# Fitting a nanobody to a Nocardia YbaB/EbfC protein

How do you cover a greasy surface that has charges scattered through it? That is the problem posed by this site on a nucleoid-associated protein of the YbaB/EbfC family from Nocardia. Its helices, strand and loops present leucines and phenylalanines alongside acidic side chains, and burying a polar group without a partner is costly.

Target sequence: MNQAMDELEARANRTLNRLRDLADQMAEVRVRETSSDGAITVVVDGNGTLQDLTLSTAIAKLTPAEFERVLVGTAGRAAQRAFAERGDLVNAFNEELRE

Starting nanobody (VHH): DVQLVESGGGLVQAGGSLRLSCAASGFTFGIVVYYWGRQAPGKGREWVSGIVLSSGSTAYASSVKGRFTISRDNAKNTLYLQMNNLKPEDTALYYCVKIDLYYGVALRGVGALSYWGQGTQVTVSS

Backbone model:
């Protein structure tokens, strides 16, 4: 094989490595949010999927309706941050490809 | 439709044990959190214990920690609350709640759907 084929293979490998790095970075996204009262802590991944839920004794001071509101609010803030981190990773990746 | 049916309540002597069941039917959507609540006569509703379906993570109110155990049988789609060393102050209507958390594209955020059982009475005599 000639020099042109070796160069094409090298460029393909560099692109594959960058894609693997992006996938690894996205798989590593974890966002932890705690409610202001400390009653609820959630951890979400880069897709906003709930990974962990921790409750404290402060839960006893919440009505069931307040619990639901705080849970949704805390999970929502965590998801919003996770999506922002994912978007930043994609933007950085696209910027690298244009260089 | 999602339906939740509690059972296993009754009259028990102080120091005794009961196991509550919450049979769930219907559609499961998103990430699911189950919890048990209770309401004593003349009092407001109180959060007792919760479990995250996917991870199995649990939490307990301090008043029941060490005495109550929440669990779930995924094959039977049934939530349990094992209650040991029962006290008169545990007397209440116990109900289960299912919360489906989802990302709503139209909402551009997290939403929730909550479903409530009608409850099962637990009475602890001294």
């Amino acid at each position: 094989m000639n020099q042109a084929m070796d160069e094409l293979e090298a460029r393909a490998n560099r692109t594959l490595n960058r894609l693997r790095d992006l996938a690894d970075q996205m798989a590593e996204v974890r966002v932890r949010e705690t409610s202001s009262d400390g009653a609820i802590t959630v951890v979400v991944d880069g897709n906003g999927t709930l990974q962990d839920l921790t409750l404290s004794t402060a839960i006893a001071k919440l009505t069931p309706a307040e619990f639901e509101r705080v849970l949704v609010g805390t999970a929502g803030r965590a998801a919003q941050r996770a999506f922002a981190e994912r978007g930043d990773l994609v933007n950085a990746f696209n910027e690298e490809l244009r260089e | 439709d999602v339906q939740l049916v509690e059972s296993g309540g009754g009259l028990v002597q102080a120091g005794g044990s009961l196991r509550l069941s919450c049979a769930a039917s219907g559609f499961t959507f998103g990430i699911v959190v189950y919890y048990w609540g209770r309401q004593a006569p003349g009092k407001g509703r109180e959060w007792v214990s919760g479990i995250v379906l996917s991870s199995g993570s649990t939490a307990y109110a301090s008043s029941v920690k060490g005495r109550f155990t929440i669990s779930r049988d995924n094959a039977k789609n049934t939530l349990y609350l094992q209650m040991n060393n029962l006290k008169p102050e545990d007397t209440a209507l116990y109900y289960c709640v299912k919360i489906d958390l989802y990302y709503g594209v139209a909402l551009r955020g997290v939403g929730a759907l909550s479903y409530w059982g009608q409850g099962t009475q637990v009475t602890v005599s001294s």

Every structure and binding outcome here is computed, not measured. Numbering runs sequentially along each chain, not by an antibody scheme. Substitutions are always in the nanobody, and each design is compared with the baseline, the best design so far.

## 1. I31→V and A59→I

Problem: Which is predicted to bind more tightly, the I31→V, A59→I design or the baseline?

Solution: The baseline. There, I31 in CDR1 touches target T49 and L50, and A59 in CDR2 meets target L55. The variant has no reliable pose. Trimming one side chain may lose packing, or enlarging the other may crowd the strand.

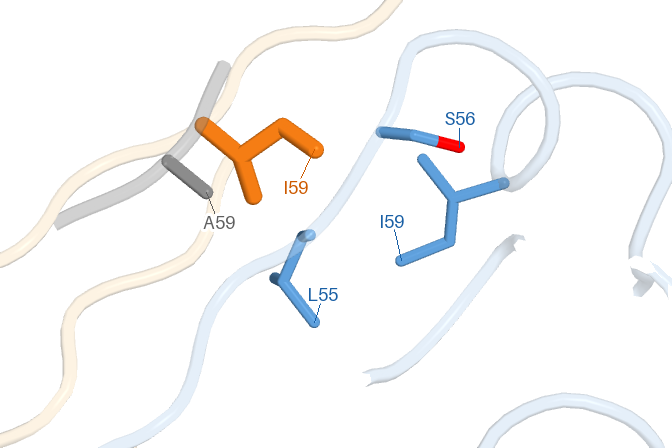
A59→I near target L55, S56 and I59, with the old side chain gray, the new one orange and target residues blue. Throughout, dashed lines are the polar contacts of just the one model drawn; the text counts only contacts that most of the models share.

## 2. V52→L and Y103→W

Problem: Do V52→L and Y103→W raise predicted binding?

Solution: No, they lower it. In the baseline, V52 in CDR2 rests against target L50, and Y103 in CDR3 against target F83. Both replacements are hydrophobic but larger, so shape may be the trouble, though the model cannot place the variant with confidence.

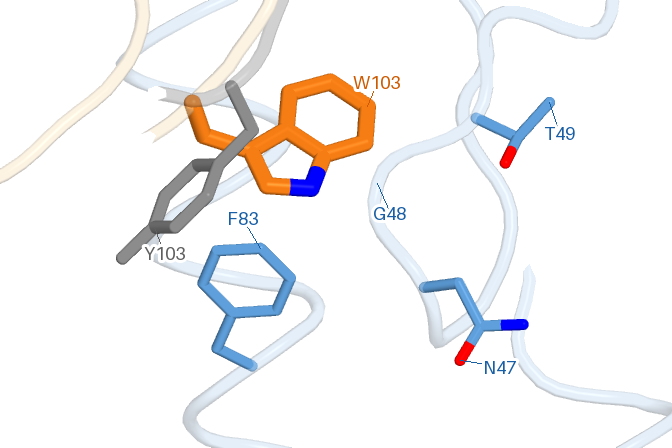
Y103→W near target N47, G48, T49 and F83.

## 3. I99→L and L101→I

Problem: Is predicted binding impaired by I99→L and L101→I?

Solution: No, it is preserved. These CDR3 substitutions only move a branch point. L99 still meets target E68, while I101 keeps target L71 but loses V72. Binder Y35 gains contact with E68, as binder S114 loses its hydrogen bond there and W116 leaves target P64. The baseline stays.

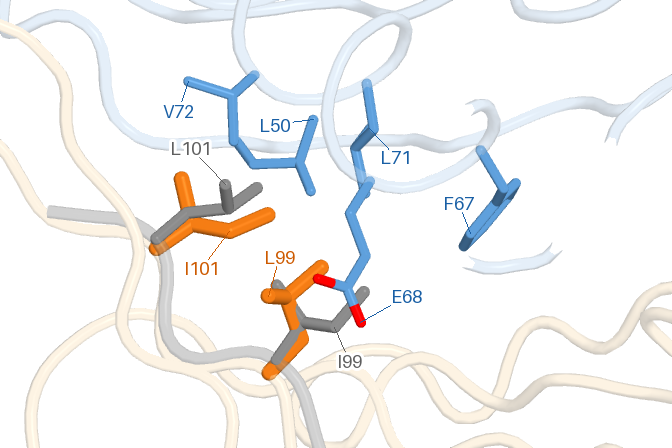
I99→L and L101→I near target F67, E68, L71 and V72.

## 4. Y35→E and A59→L

Problem: Would Y35→E with A59→L be a predicted upgrade?

Solution: No, a downgrade. The baseline's Y35, in CDR1, lies against target F67, and its A59 against target L55. No dependable pose emerges. Glutamate would put a charge beside an aromatic ring, and leucine may overfill the alanine's space.

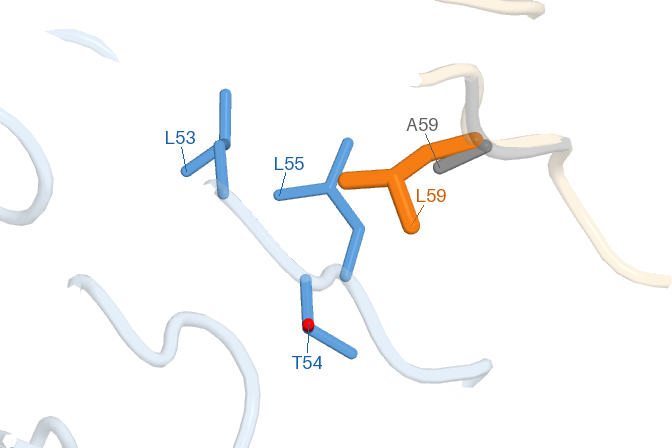
A59→L, laid onto the earlier design's pose, near target L53, T54 and L55.

## 5. S57→H and Y103→W

Problem: What do S57→H and Y103→W do to predicted binding?

Solution: They reduce it. In the baseline, S57 in CDR2 hydrogen-bonds to target D52, and Y103 touches target F83. The variant's placement is uncertain. Both designs containing W103 lose ground, which casts suspicion on the larger ring without isolating it.

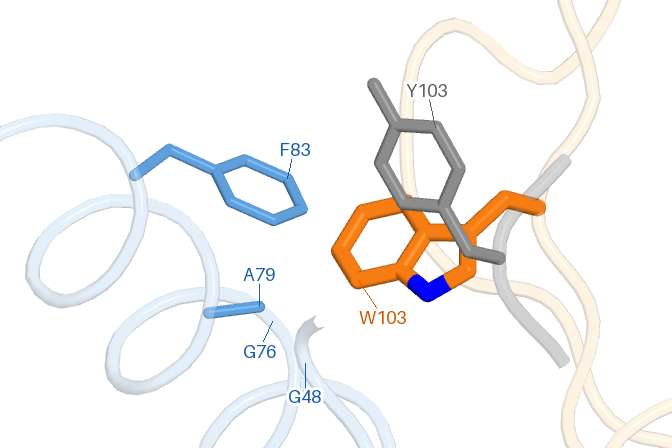
Y103→W near target G48, G76, A79 and F83.

## 6. S57→Q and A112→L

Problem: Which is predicted to bind more tightly, the S57→Q, A112→L design or the baseline?

Solution: The variant, by a wide margin. Where S57 bonded to target D52, the longer Q57 lies against target T54 and hydrogen-bonds to the backbone of L55. In CDR3, A112 only grazed target E68 and V72, whereas L112 packs against both and L71, plausibly filling a gap along the helix.

The pose shifts too. Binder I31 gains target D52 and L53, and binder V52 gains L55, while binder W47 loses F67 and V110 loses G76. Both substitutions carry forward as the new baseline.

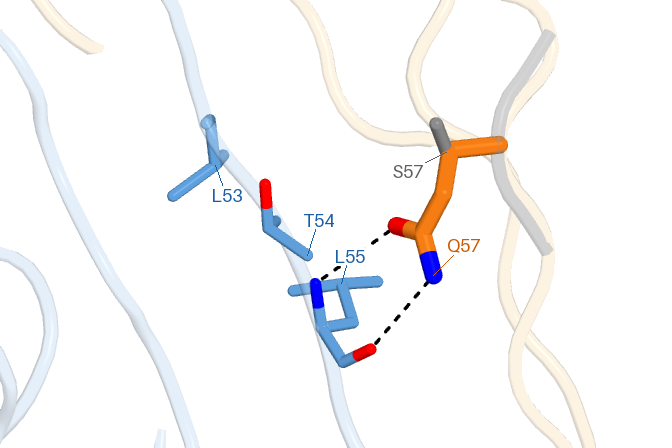
S57→Q near target L53, T54 and L55, with the old binder laid onto the new pose.

## 7. V33→L and S114→Y

Problem: Do V33→L and S114→Y raise predicted binding?

Solution: No, they lower it sharply. The baseline's V33, in CDR1, touches target L53, and S114 in CDR3 hydrogen-bonds to target E68. The variant finds no convincing pose. Tyrosine keeps a hydroxyl but holds it much farther out, perhaps beyond that bond's reach.

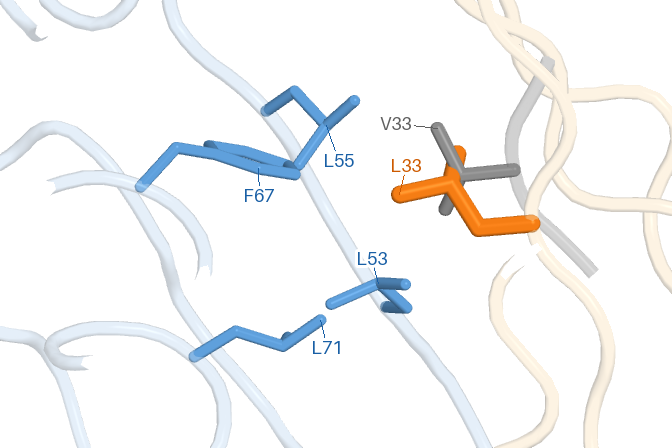
V33→L near target L53, L55, F67 and L71.

## 8. Y35→K and Y103→F

Problem: Is predicted binding impaired by Y35→K and Y103→F?

Solution: Yes, severely. In the baseline, Y35 meets target F67, and Y103 spans target G48, A79 and F83. With no trustworthy pose, a charge beside F67 is the natural suspect, although the missing hydroxyl at binder position 103 could also matter.

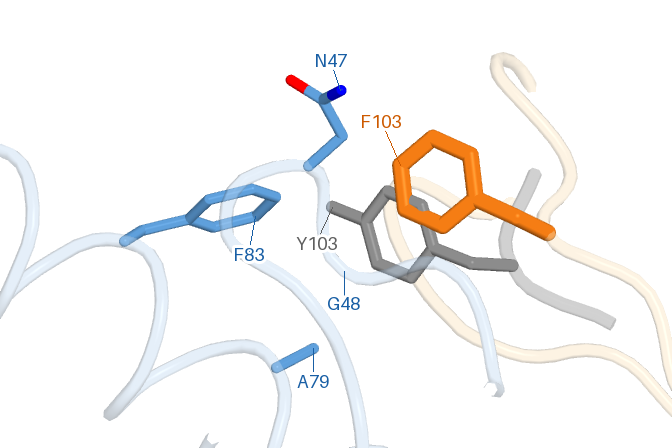
Y103→F near target N47, G48, A79 and F83.

## 9. I99→F and L101→Y

Problem: Would I99→F with L101→Y be a predicted upgrade?

Solution: No, a large downgrade. The baseline's I99 sits against target F67 and L71, and its L101 against target L50 and L71. The variant cannot be placed reliably. Rings may be too bulky where these aliphatic side chains converge.

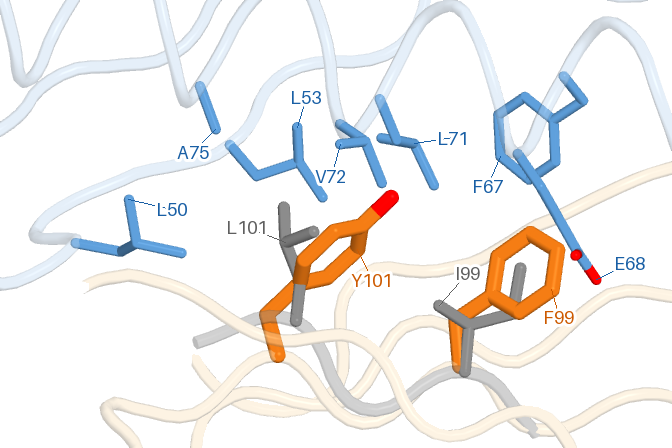
L101→Y and I99→F, laid onto the earlier design's pose, near target L50, F67, L71 and V72.

## 10. I99→L and L112→F

Problem: What do I99→L and L112→F do to predicted binding?

Solution: They reduce it greatly. In the baseline, I99 and L112 both touch target L71, but the variant has no settled pose. L99 was tolerated in design 3, albeit before the pose shifted, so the likelier cause is a rigid phenyl ring fitting poorly against the helix.

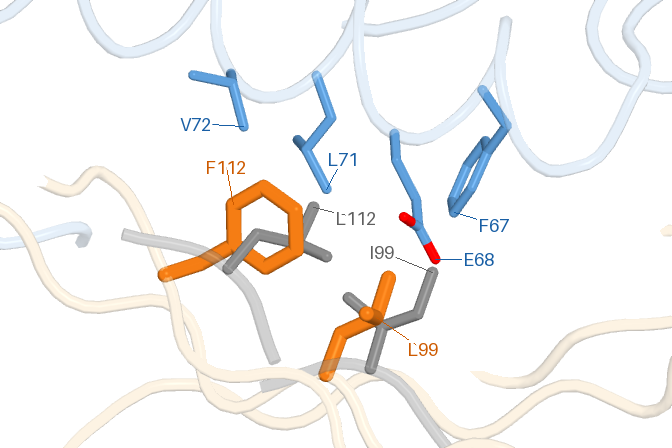
L112→F and I99→L near target F67, E68, L71 and V72.

## 11. V52→T and L112→A

Problem: Which is predicted to bind more tightly, the V52→T, L112→A design or the baseline?

Solution: The baseline, by far. T52 keeps valine's contacts with target L53 and L55, but brings a hydroxyl to those leucines. A112 loses target L71 and merely brushes E68 and V72. Other contacts move, with binder Y103 leaving target A79. The result suggests L112 matters, though T52 may share the blame.

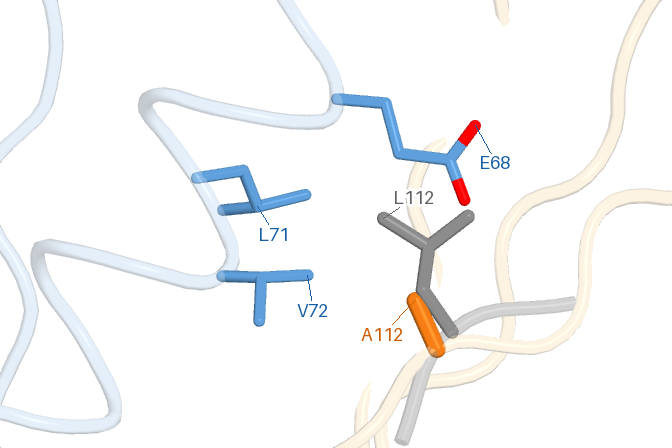
L112→A near target E68, L71 and V72.

## 12. I31→F and Y103→L

Problem: Do I31→F and Y103→L raise predicted binding?

Solution: No, it stays about level. F31 keeps target L50, D52 and L53 but drops Q51. L103 leaves target A79 and F83 for V44, T49 and L50, while retaining G48. One hydrophobic patch seems to stand in for another, and the baseline stays.

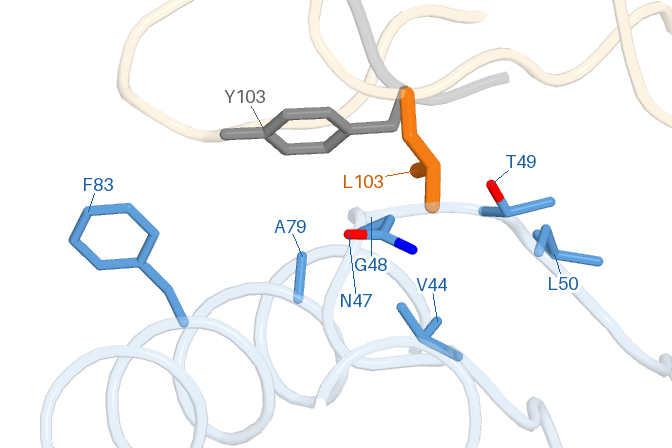
Y103→L near target V44, G48, T49, L50, A79 and F83.

## 13. L101→V and Y102→W

Problem: Is predicted binding impaired by L101→V and Y102→W?

Solution: Not at all; it is enhanced. In CDR3, V101 retains leucine's contacts with target L50 and L71, and W102 only skims L50, as tyrosine did. Binder A59 loses target S56. The contacts do not explain the gain, but both substitutions enter the new baseline.

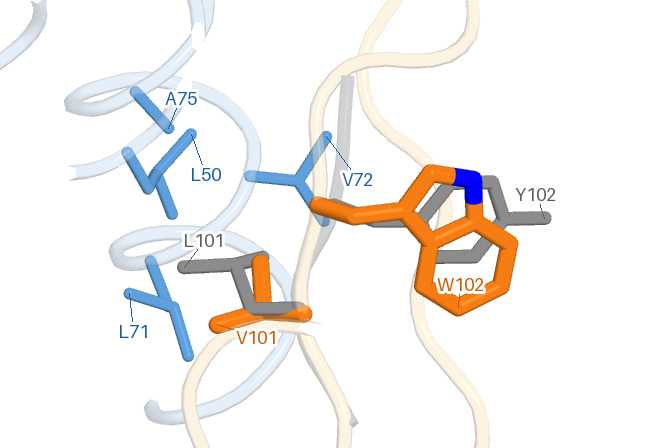
L101→V and Y102→W near target L50, L71, V72 and A75.

## 14. V33→I and S55→N

Problem: Would V33→I with S55→N be a predicted upgrade?

Solution: No, more of a wash. I33 keeps target L53 and reaches F67. In CDR2, S55 had no stable contact, while N55 hydrogen-bonds to target D52 and the backbone of L53. Those bonds may only repay the cost of shedding water. Neither substitution is kept.

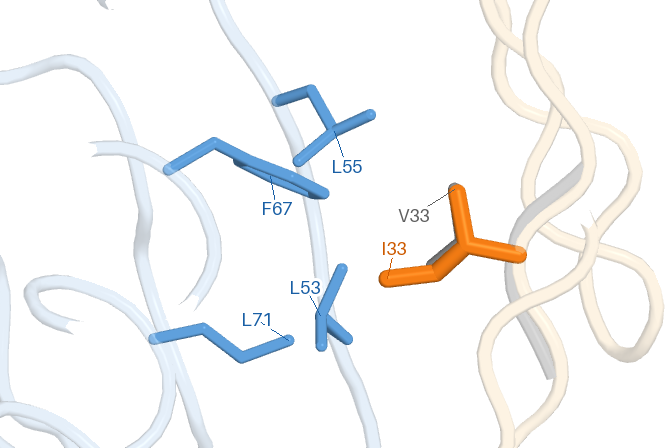
V33→I near target L53, L55, F67 and L71.

## 15. V33→E and Y103→R

Problem: What do V33→E and Y103→R do to predicted binding?

Solution: They reduce it steeply, and the pose becomes uncertain. The baseline's V33 faces target L53, and its Y103 faces target G48, A79 and F83. Both substitutions bring charge to nonpolar surroundings, which probably offer little in exchange for lost hydration.

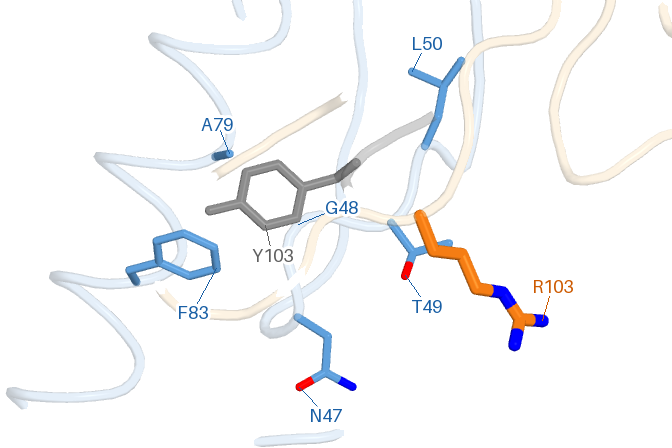
Y103→R near target G48, L50, A79 and F83.

## 16. Y35→W and S55→K

Problem: Which is predicted to bind more tightly, the Y35→W, S55→K design or the baseline?

Solution: The baseline, decisively. Its Y35 touches target F67, while its S55 has no steady partner. Tryptophan may be too large beside F67, but without a credible pose the new lysine cannot be ruled out.

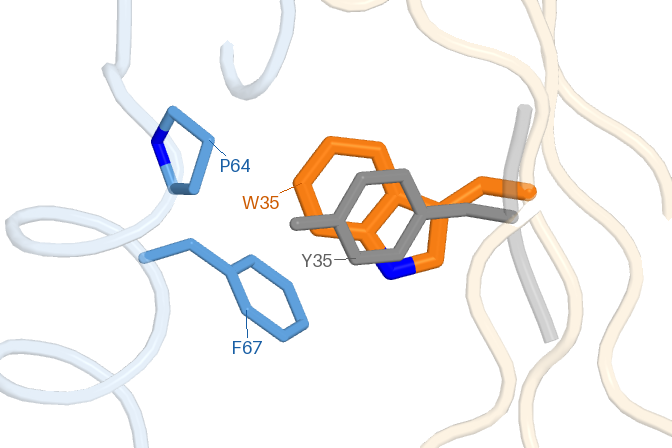
Y35→W near target P64 and F67.

## 17. Q57→Y and Y103→T

Problem: Do Q57→Y and Y103→T raise predicted binding?

Solution: No, they lower it. Y57 keeps target T54 and the bond to the L55 backbone, and adds packing against L55. T103 hydrogen-bonds to the backbone of target G48 and L50 and touches L50 and A79, but loses F83. Small, polar threonine may cover this patch less well than tyrosine or leucine.

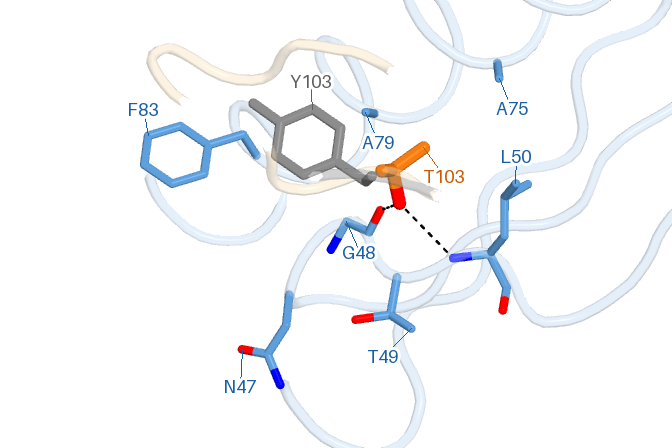
Y103→T near target G48, L50, A79 and F83.

## 18. L112→N and S114→N

Problem: Is predicted binding impaired by L112→N and S114→N?

Solution: Yes, heavily. The baseline's L112 covers target E68, L71 and V72, and its S114 bonds to E68. The variant yields no reliable pose. N112 would put a polar amide on a greasy helix face, and N114 may disturb the hydrogen bond.

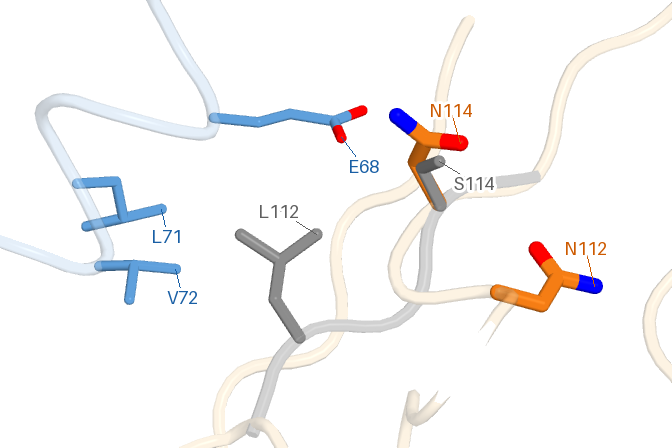
L112→N and S114→N, laid onto the earlier design's pose, near target E68, L71 and V72.

## What this target wants

The best design is design 13, carrying S57→Q, L101→V, Y102→W and A112→L. It is predicted to bind far better than the start, with a moderately confident interface.

Final sequence: DVQLVESGGGLVQAGGSLRLSCAASGFTFGIVVYYWGRQAPGKGREWVSGIVLSSGQTAYASSVKGRFTISRDNAKNTLYLQMNNLKPEDTALYYCVKIDVWYGVALRGVGLLSYWGQGTQVTVSS

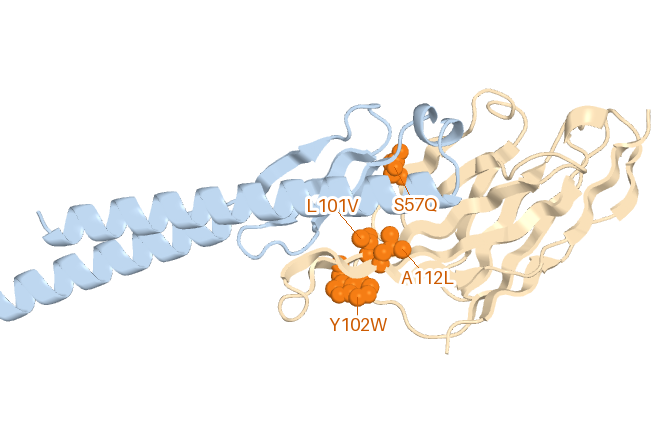
The whole final complex, with the target pale blue, the binder pale orange and side chains that differ from the start as orange spheres.

Because substitutions came in pairs, preferences at single positions are inferences. Along the target's F67–A75 helix face, the predictions favor aliphatic side chains: binder I99, V101, V110 and especially L112. They also favor keeping binder Y35 against target F67 and S114 bonded to target E68. Framework R45 and W116 cover target P64, and W47 covers target L55 and I59, though none of these was varied.

Along the target's strand, the predictions favor compact hydrophobic residues at binder positions 33, 52 and 59, with Q57 bonding to the backbone. Binder position 31 takes isoleucine or phenylalanine. Position 103 suits tyrosine against target F83, with leucine tolerated, and W102 accompanies V101 for reasons the contacts leave open.

The predictions disfavor charges at binder positions 33, 35 and 103, rings at 99, 101 and 112, and extra bulk at 35, 59 and 114. Additional hydrogen bonds alone do not guarantee a better predicted fit.